# Side-chain swaps in a minibinder against a YdhG-like protein

The binder covers a surface of strands and loops on a bacterial YdhG-like domain-containing protein, where tyrosines and methionines lie alongside charged side chains. All structures and binding outcomes here are computational estimates, and none has been measured.

Target sequence: MSEQKTRPNTGDVAQFIAQIEDAAKRADSLALITMMETITGAPPVLWGTMIGFDRYHYRYASGHDGDAFLVGFAQRKTEFSIYLMGTYSPEETEQRDALLAKLGKHRMGKGCLYVKRLSDIDMSVLEQLARNSVATLRATYPET

Starting binder: QPLTLAERMERVLEELKEEYEEYLEDEDGDGDAAEFAENFVDNGDLDEFTPLALFAIKFRFYELMQ

Modelled complex:
């Protein structure tokens, strides 16, 4: 597969997921796809090894700009990286922390949430975190 | 004269690129840009940047590594 890495493309997400040998991780990946597609109304798109949903356009103060996905995930060797960057804004921190306390087993990074298996967490809580994140980003970047 | 936010972001991006290229050389070209950037951000002294700025740096990096 000679797809360009880490930018949006119409690569075969289904084939990418099918190559995940661990059946439980493959099922977890499909569950994340279903949830994030439902939340955004957008199909999954490969961004290298990340699977992203929808997009927004960011701008630096100097006029530099680019595109990013609204929500997404990557299946890593030992855990999932789940990208909920809209939950990092200061006005969202209290609500995010309250939801994380109910989420189940996870580790919080500076730019993403790490989860080993979806069976370790409450999926309705993850869904709320993702909906809040997407809503915040859409409000921050209303030009789609 | 102090650097602007944009100039500080560009310096971080350049550092990330250089470190990833060294990592790839050490790993015989076997690496994942997104995973590397996640670790770089988690372990770096980048607290001066908002999370959205860090995400913009990561997505700019992903574009450059294509």
């Amino acid at each position: 597969m000679s797809e360009q890495k880490t930018r949006p493309n119409t690569g075969d997400v289904a084939q990418f997921i099918a190559q995940i040998e661990d059946a439980a991780k493959r099922a977890d990946s499909l569950a994340l796809i279903t949830m994030m597609e439902t939340i955004t109304g957008a199909p999954p798109v490969l961004w290298g090894t990340m699977i992203g949903f929808d997009r927004y356009h960011y701008r630096y103060a100097s006029g530099h700009d680019g595109d990013a996905f609204l929500v997404g995930f990557a299946q890593r060797k030992t855990e999932f990286s789940i990208y909920l960057m809209g939950t990092y804004s200061p006005e969202e921190t209290e609500q995010r922390d309250a939801l994380l306390a109910k989420l189940g087993k996870h580790r919080m990074g500076k730019g993403c949430l790490y989860v080993k298996r979806l069976s370790d967490i409450d999926m309705s809580v993850l869904e709320q975190l993702a909906r809040n994140s997407v809503a915040t980003l859409r409000a921050t970047y209303p030009e789609t | 004269q102090p650097l602007t936010l944009a100039e500080r972001m560009e310096r971080v991006l350049e550092e990330l690129k250089e470190e990833y290229e060294e990592y790839l050389e050490d790993e015989d070209g076997d690496g994942d840009a997104a995973e590397f950037a996640e670790n770089f951000v988690d372990n770096g002294d980048l607290d001066e940047f908002t999370p959205l700025a860090l995400f913009a740096i990561k997505f700019r990096f992903y574009e450059l590594m294509q």

The 66-residue binder has three helices. Helix 1 touches target Y60, helix 2 and its flanking loops face target R76, Y83 and K110, and helix 3 lies across target W47, M50, Y58 and F69. Each round applies its swaps to the running best, initially the starting design, and is compared with it. Swaps always refer to binder residues.

## Round 1: D32N and E35G

Binder D32, in a loop, hydrogen-bonds to target T49 and forms a salt bridge with target R76, against which E35 of helix 2 also rests. Computed binding goes down sharply, and the starting design is retained. The variant cannot be placed reliably on the target. Removing two negative charges near the arginine may be responsible, and glycine may also loosen the helix.

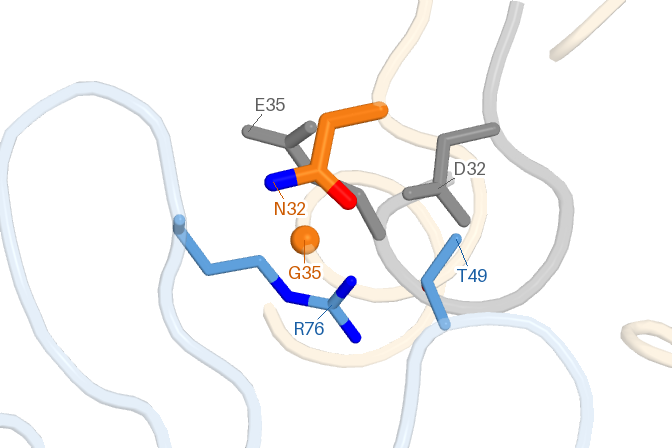
D32N and E35G near target T49 and R76, with old side chains in gray, new ones in orange and target residues in blue. The close-ups each come from a single predicted structure, whose polar contacts are dashed; the text goes by what most predictions agree on, which may be fewer bonds.

## Round 2: D42E, A56H and Y62V

On helix 2, D42 hydrogen-bonds to target Y114 and the K110 backbone. On helix 3, A56 lies against target Y58 and Y60, and Y62 against target T6 and M50. The modelled interface improves greatly, and all three swaps are carried forward.

The longer E42 keeps its hydrogen bonds, reaches the target G111 backbone and packs along target G109 and K110. H56 nestles among target Y56, Y58 and Y60, hydrogen-bonding to Y56 and Y60, while V62 only grazes the target. Glutamate's reach and histidine's polar ring both plausibly help, though their shares cannot be separated.

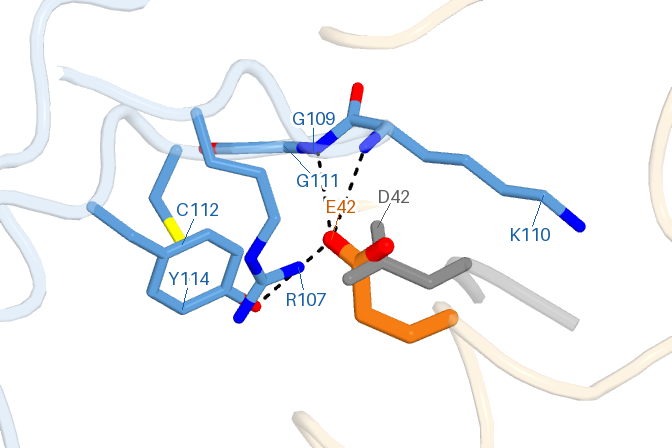
D42E beside target G109, K110, G111 and Y114.

## Round 3: F59M and E63S

Both positions lie on helix 3, where F59 fills a hydrophobic patch of target W47, M50, A68 and F69, and E63 has no lasting partner. Predicted affinity increases, making this the running best. M59 keeps the same neighbours, and S63 brushes target K5 and T6. Binder F55 gains contact with target A68, and V62 with target M50, so flexible methionine may let the helix settle more snugly, although the serine could also contribute.

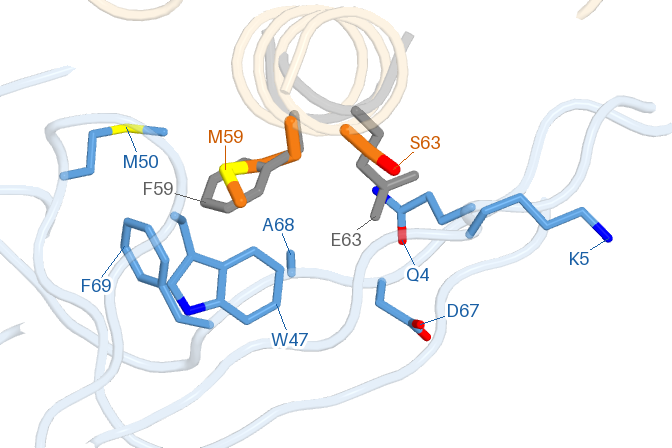
F59M and E63S with target K5, W47, M50, A68 and F69.

## Round 4: E10D and F55L

E10 of helix 1 hydrogen-bonds to target H64, and F55 of helix 3 covers target A68, F69 and M85. The variant scores below the running best and is set aside. D10 preserves the hydrogen bond, but L55 reaches only M85. Leucine is probably too small to span the patch that the aromatic ring covers.

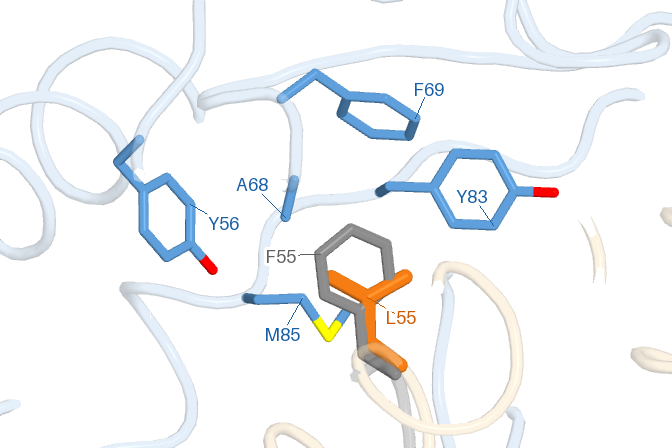
F55L beside target A68, F69 and M85.

## Round 5: E35A and R60N

E35 leans on target R76, while binder R60, on helix 3, touches target H64 and hydrogen-bonds to the D65 backbone. Computed binding goes down, so neither swap is kept. Both replacements retain these contacts, leaving the decline without a clear structural explanation. Weaker electrostatic attraction to R76 is one possibility.

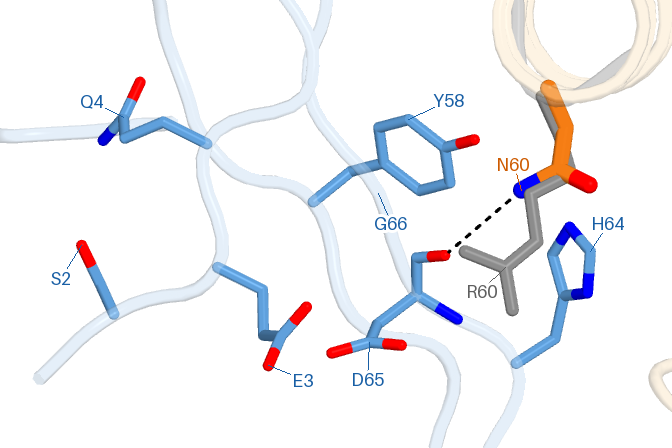
R60N near target H64 and D65.

## Round 6: D47S and S63M

Binder D47, in the loop before helix 3, skims target K110, and S63 lightly touches target K5 and T6. Predicted affinity is essentially unchanged, and the running best stands. S47 has no persistent partner, whereas M63 reaches target R7, P8 and W47. That added contact brings no evident net benefit.

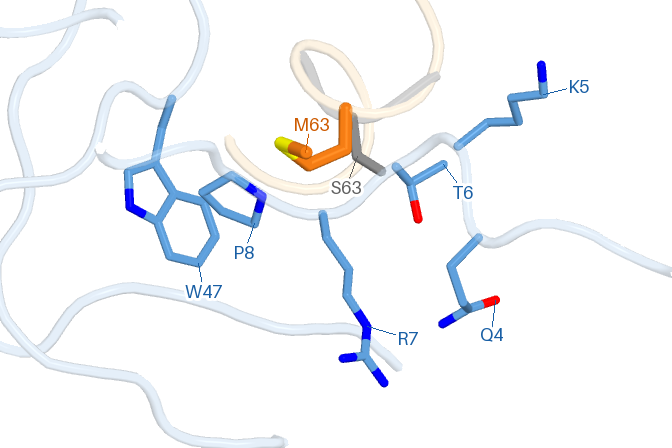
S63M near target R7, P8 and W47.

## Round 7: E42N, H56L and S63M

E42 lies along target G109, K110 and Y114, H56 sits among the three target tyrosines, and S63 makes only glancing contact. The modelled interface deteriorates severely, and the swaps are dropped. N42 keeps hydrogen bonds to K110 and Y114 but loses its packing. L56, whose side chain cannot hydrogen-bond, touches only target Y58, and M63 meets target W47. Since S63M appears in the neutral round 6, the other two swaps are the likelier causes.

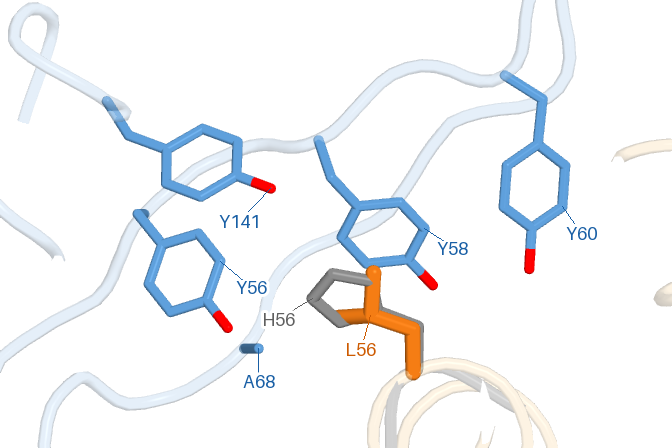
H56L among target Y56, Y58 and Y60.

## Round 8: A6M and E38A

A6 of helix 1 sits against target S62 and H64. E38 of helix 2 forms a salt bridge with target R76 and hydrogen bonds with target S81 and Y83. Predicted affinity decreases, and the variant is discarded. A38 loses that whole polar network, a likely cost. M6 touches only S62, and its bulk may shift helix 1, since binder L5 and E10 also lose contacts.

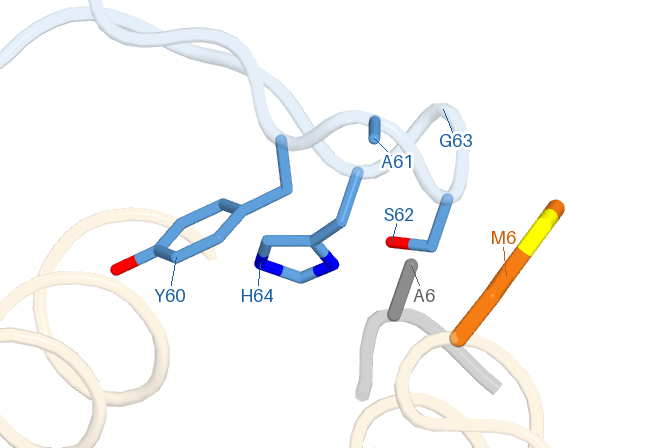
A6M beside target S62 and H64.

## Round 9: Q1G and D47S

Q1, at the binder's N terminus, makes no stable contact, and D47 only skims target K110. This variant scores about level with the running best, which remains in place. Neither new residue engages the target, consistent with both positions being peripheral.

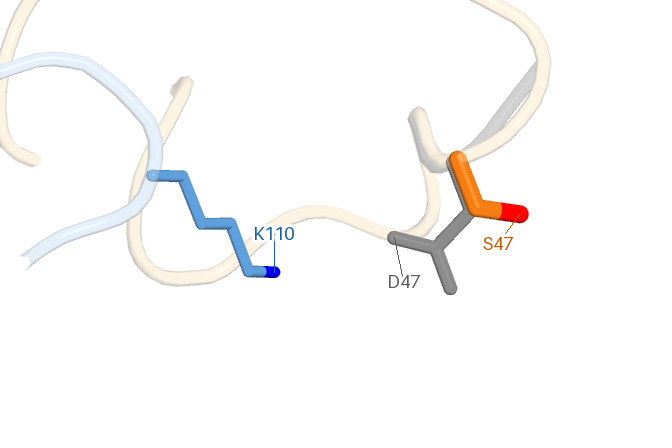
D47S near target K110.

## Round 10: E38Q, E42W and H56I

E38 bonds to target R76, S81 and Y83, E42 to target K110 and Y114, and H56 to target Y56 and Y60. Computed binding goes down steeply, and nothing is carried forward. No dependable bound arrangement emerges. Removing two charges and a polar ring probably disrupts several anchors at once, but no single swap can be blamed.

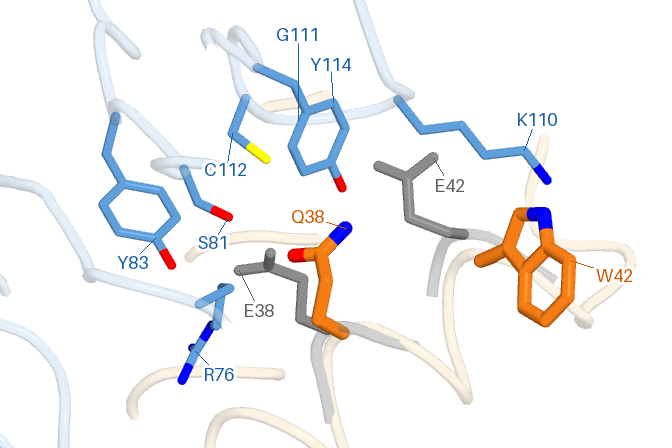
E42W and E38Q laid onto the earlier design's pose, near target R76, Y83, K110 and Y114.

## Round 11: L5G, E10S and P51Y

On helix 1, L5 touches target Y60 and E10 bonds to target H64, while P51 of helix 3 rests on target Y88. The modelled interface deteriorates, leaving the running best in place. S10 keeps the hydrogen bond and Y51 adds contact with target K110, but G5 no longer reaches Y60. Losing leucine's hydrophobic surface and helical preference may outweigh the added contact.

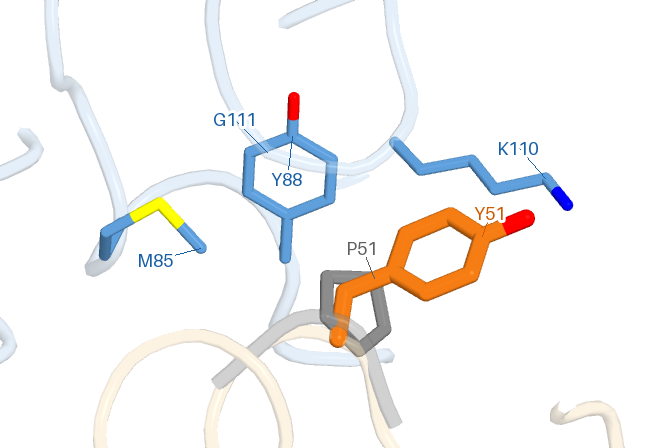
P51Y beside target Y88 and K110.

## Round 12: A34D and S63Y

A34 of helix 2 packs against target M50, and S63 lies loosely by target K5 and T6. Computed binding holds roughly steady, so the swaps are not adopted. Y63 rests on T6. D34 gains a hydrogen bond to target T49 and a salt bridge with target R76, just as binder D32 loses both. One aspartate apparently takes over the other's role.

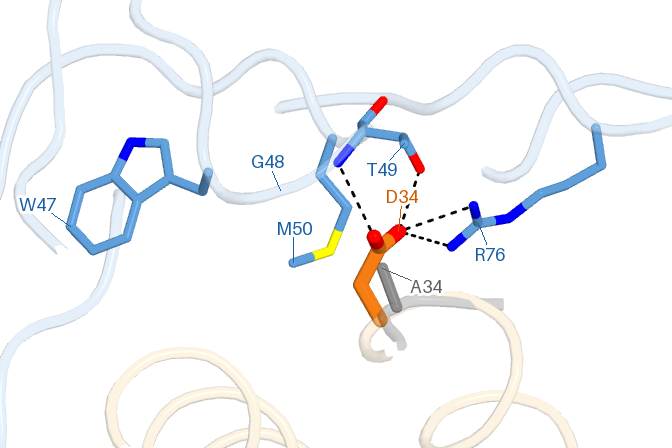
A34D near target T49, M50 and R76.

## Round 13: A34G, F55L and Q66W

A34 contacts target M50, F55 spans target A68, F69 and M85, and the C-terminal Q66 touches target T6. The result scores far below the running best and is set aside. W66 still meets T6, G34 loses M50, and L55 again retains only M85. The drop exceeds that in round 4, perhaps because glycine weakens helix 2 on top of the lost aromatic packing.

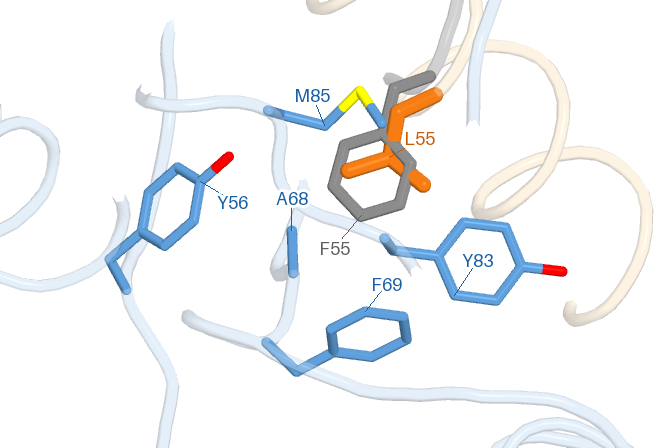
F55L with target A68, F69 and M85.

## Round 14: M9R, G44N and H56A

M9 of helix 1 lies on target Y60 and H64, the backbone of loop residue G44 bonds to target K110, and H56 engages the tyrosine cluster. Predicted affinity decreases, and none of the swaps is kept. N44 preserves the backbone bond, but R9 loses H64 and A56 contacts only target Y58. The missing histidine interactions offer a likely explanation, with the arginine possibly contributing.

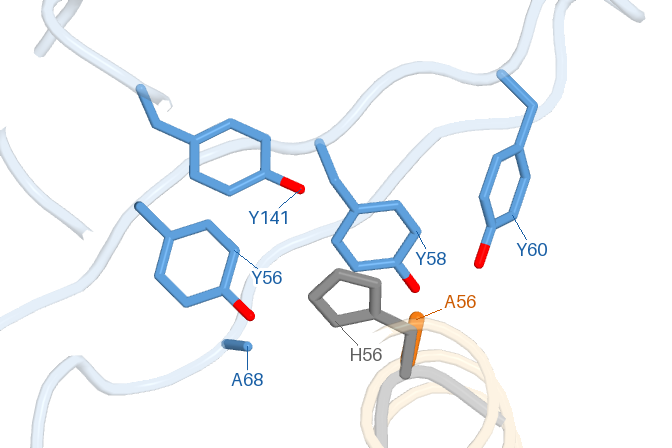
H56A among target Y56, Y58 and Y60.

## Round 15: G44N and K58L

G44 bonds through its backbone to target K110, and binder K58, on helix 3, makes slight contact with target Y83. The modelled interface is about as good as before, and the running best stays. N44 keeps the bond, which needs no particular side chain, and L58 packs against target M50 without evident gain. This suggests that G44N is not the main liability in round 14.

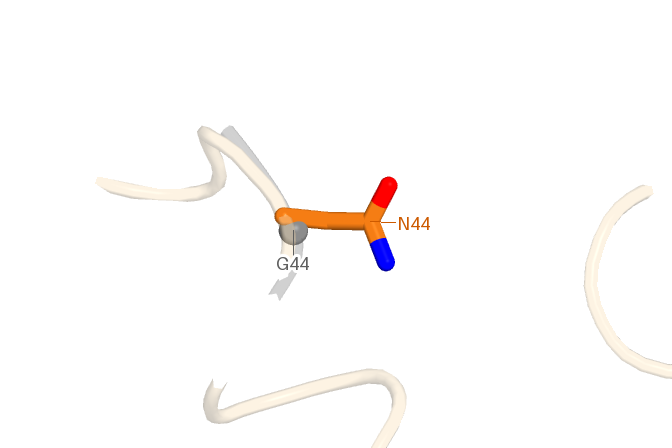
G44N, with no target residue close enough to be drawn.

## Round 16: A34V, E38L and F55K

A34 touches target M50, E38 bonds to target R76, S81 and Y83, and F55 covers target A68, F69 and M85. Computed binding goes down heavily, and the variant is dropped. Its position on the target is too uncertain to assign contacts. A hydrophobic leucine at a polar site and a charged lysine at a hydrophobic one are both plausible mismatches.

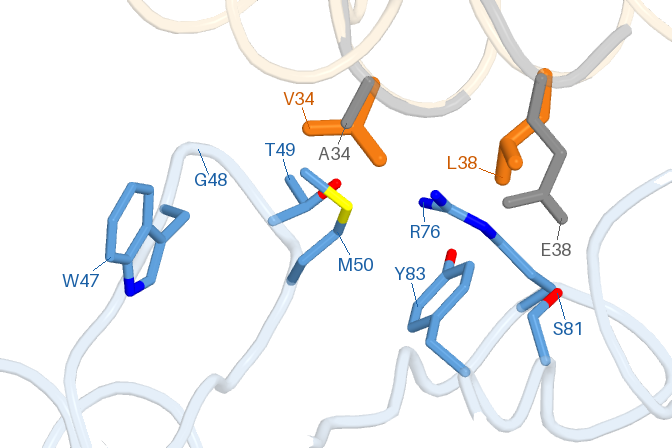
E38L and A34V laid onto the earlier design's pose, near target M50, R76, S81 and Y83.

## Round 17: A34T, H56N and K58A

A34 rests on target M50, H56 packs and hydrogen-bonds within the tyrosine cluster, and K58 grazes target Y83. This combination scores below the running best and is not kept. T34 adds hydrogen bonds to target T49 and R76, while A58 loses contact. N56 hydrogen-bonds to target Y56, Y60 and Y141 but packs only against target Y58. Hydrogen bonding may therefore be insufficient without histidine's ring, although the accompanying swaps cloud that reading.

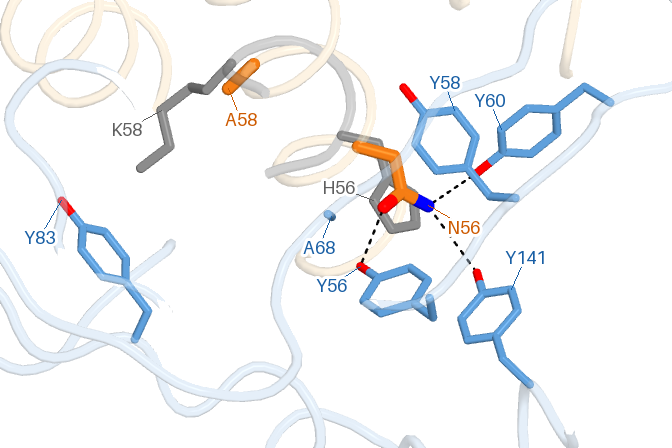
H56N and K58A with target Y56, Y58, Y60, Y83 and Y141.

## The final design

The best design overall comes from round 3 and carries D42E, A56H, F59M, Y62V and E63S. It scores far above the start, and its interface is predicted with confidence.

Final binder: QPLTLAERMERVLEELKEEYEEYLEDEDGDGDAAEFAENFVENGDLDEFTPLALFHIKMRFVSLMQ

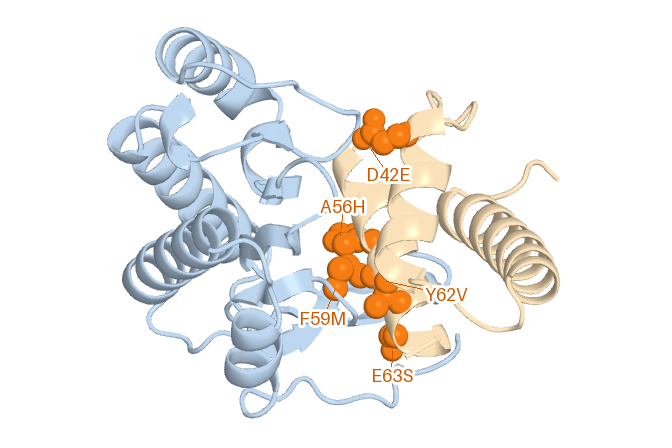
The final complex, with the target in pale blue, the binder in pale orange and side chains that differ from the start as orange spheres.

## What this target wants from a binder

The predictions favor a hydrophobic helix 3 face beside an acidic helix 2, though every preference is inferred from combined swaps. On helix 3, binder position 55 suits an aromatic ring spanning target A68, F69 and M85, and position 59 suits methionine against target W47 and M50. Position 56 does best with histidine, which both packs and hydrogen-bonds among the target tyrosines.

On the acidic side, the models favor glutamate at binder position 38 for target R76, S81 and Y83, and at 42 for the target K110 loop and Y114. Binder D32 and E35 appear worth keeping near target R76, as do hydrophobic L5 and M9 against target Y60. Binder positions 1, 44, 47, 58 and 63 seem more tolerant, and extra contacts at 58 and 63 bring no predicted gain.

The changes to avoid are those that accompany lower predicted affinity: neutralizing the helix 2 acids, replacing the rings at binder positions 55 and 56 with non-aromatic side chains, and introducing glycine into the contacting helices.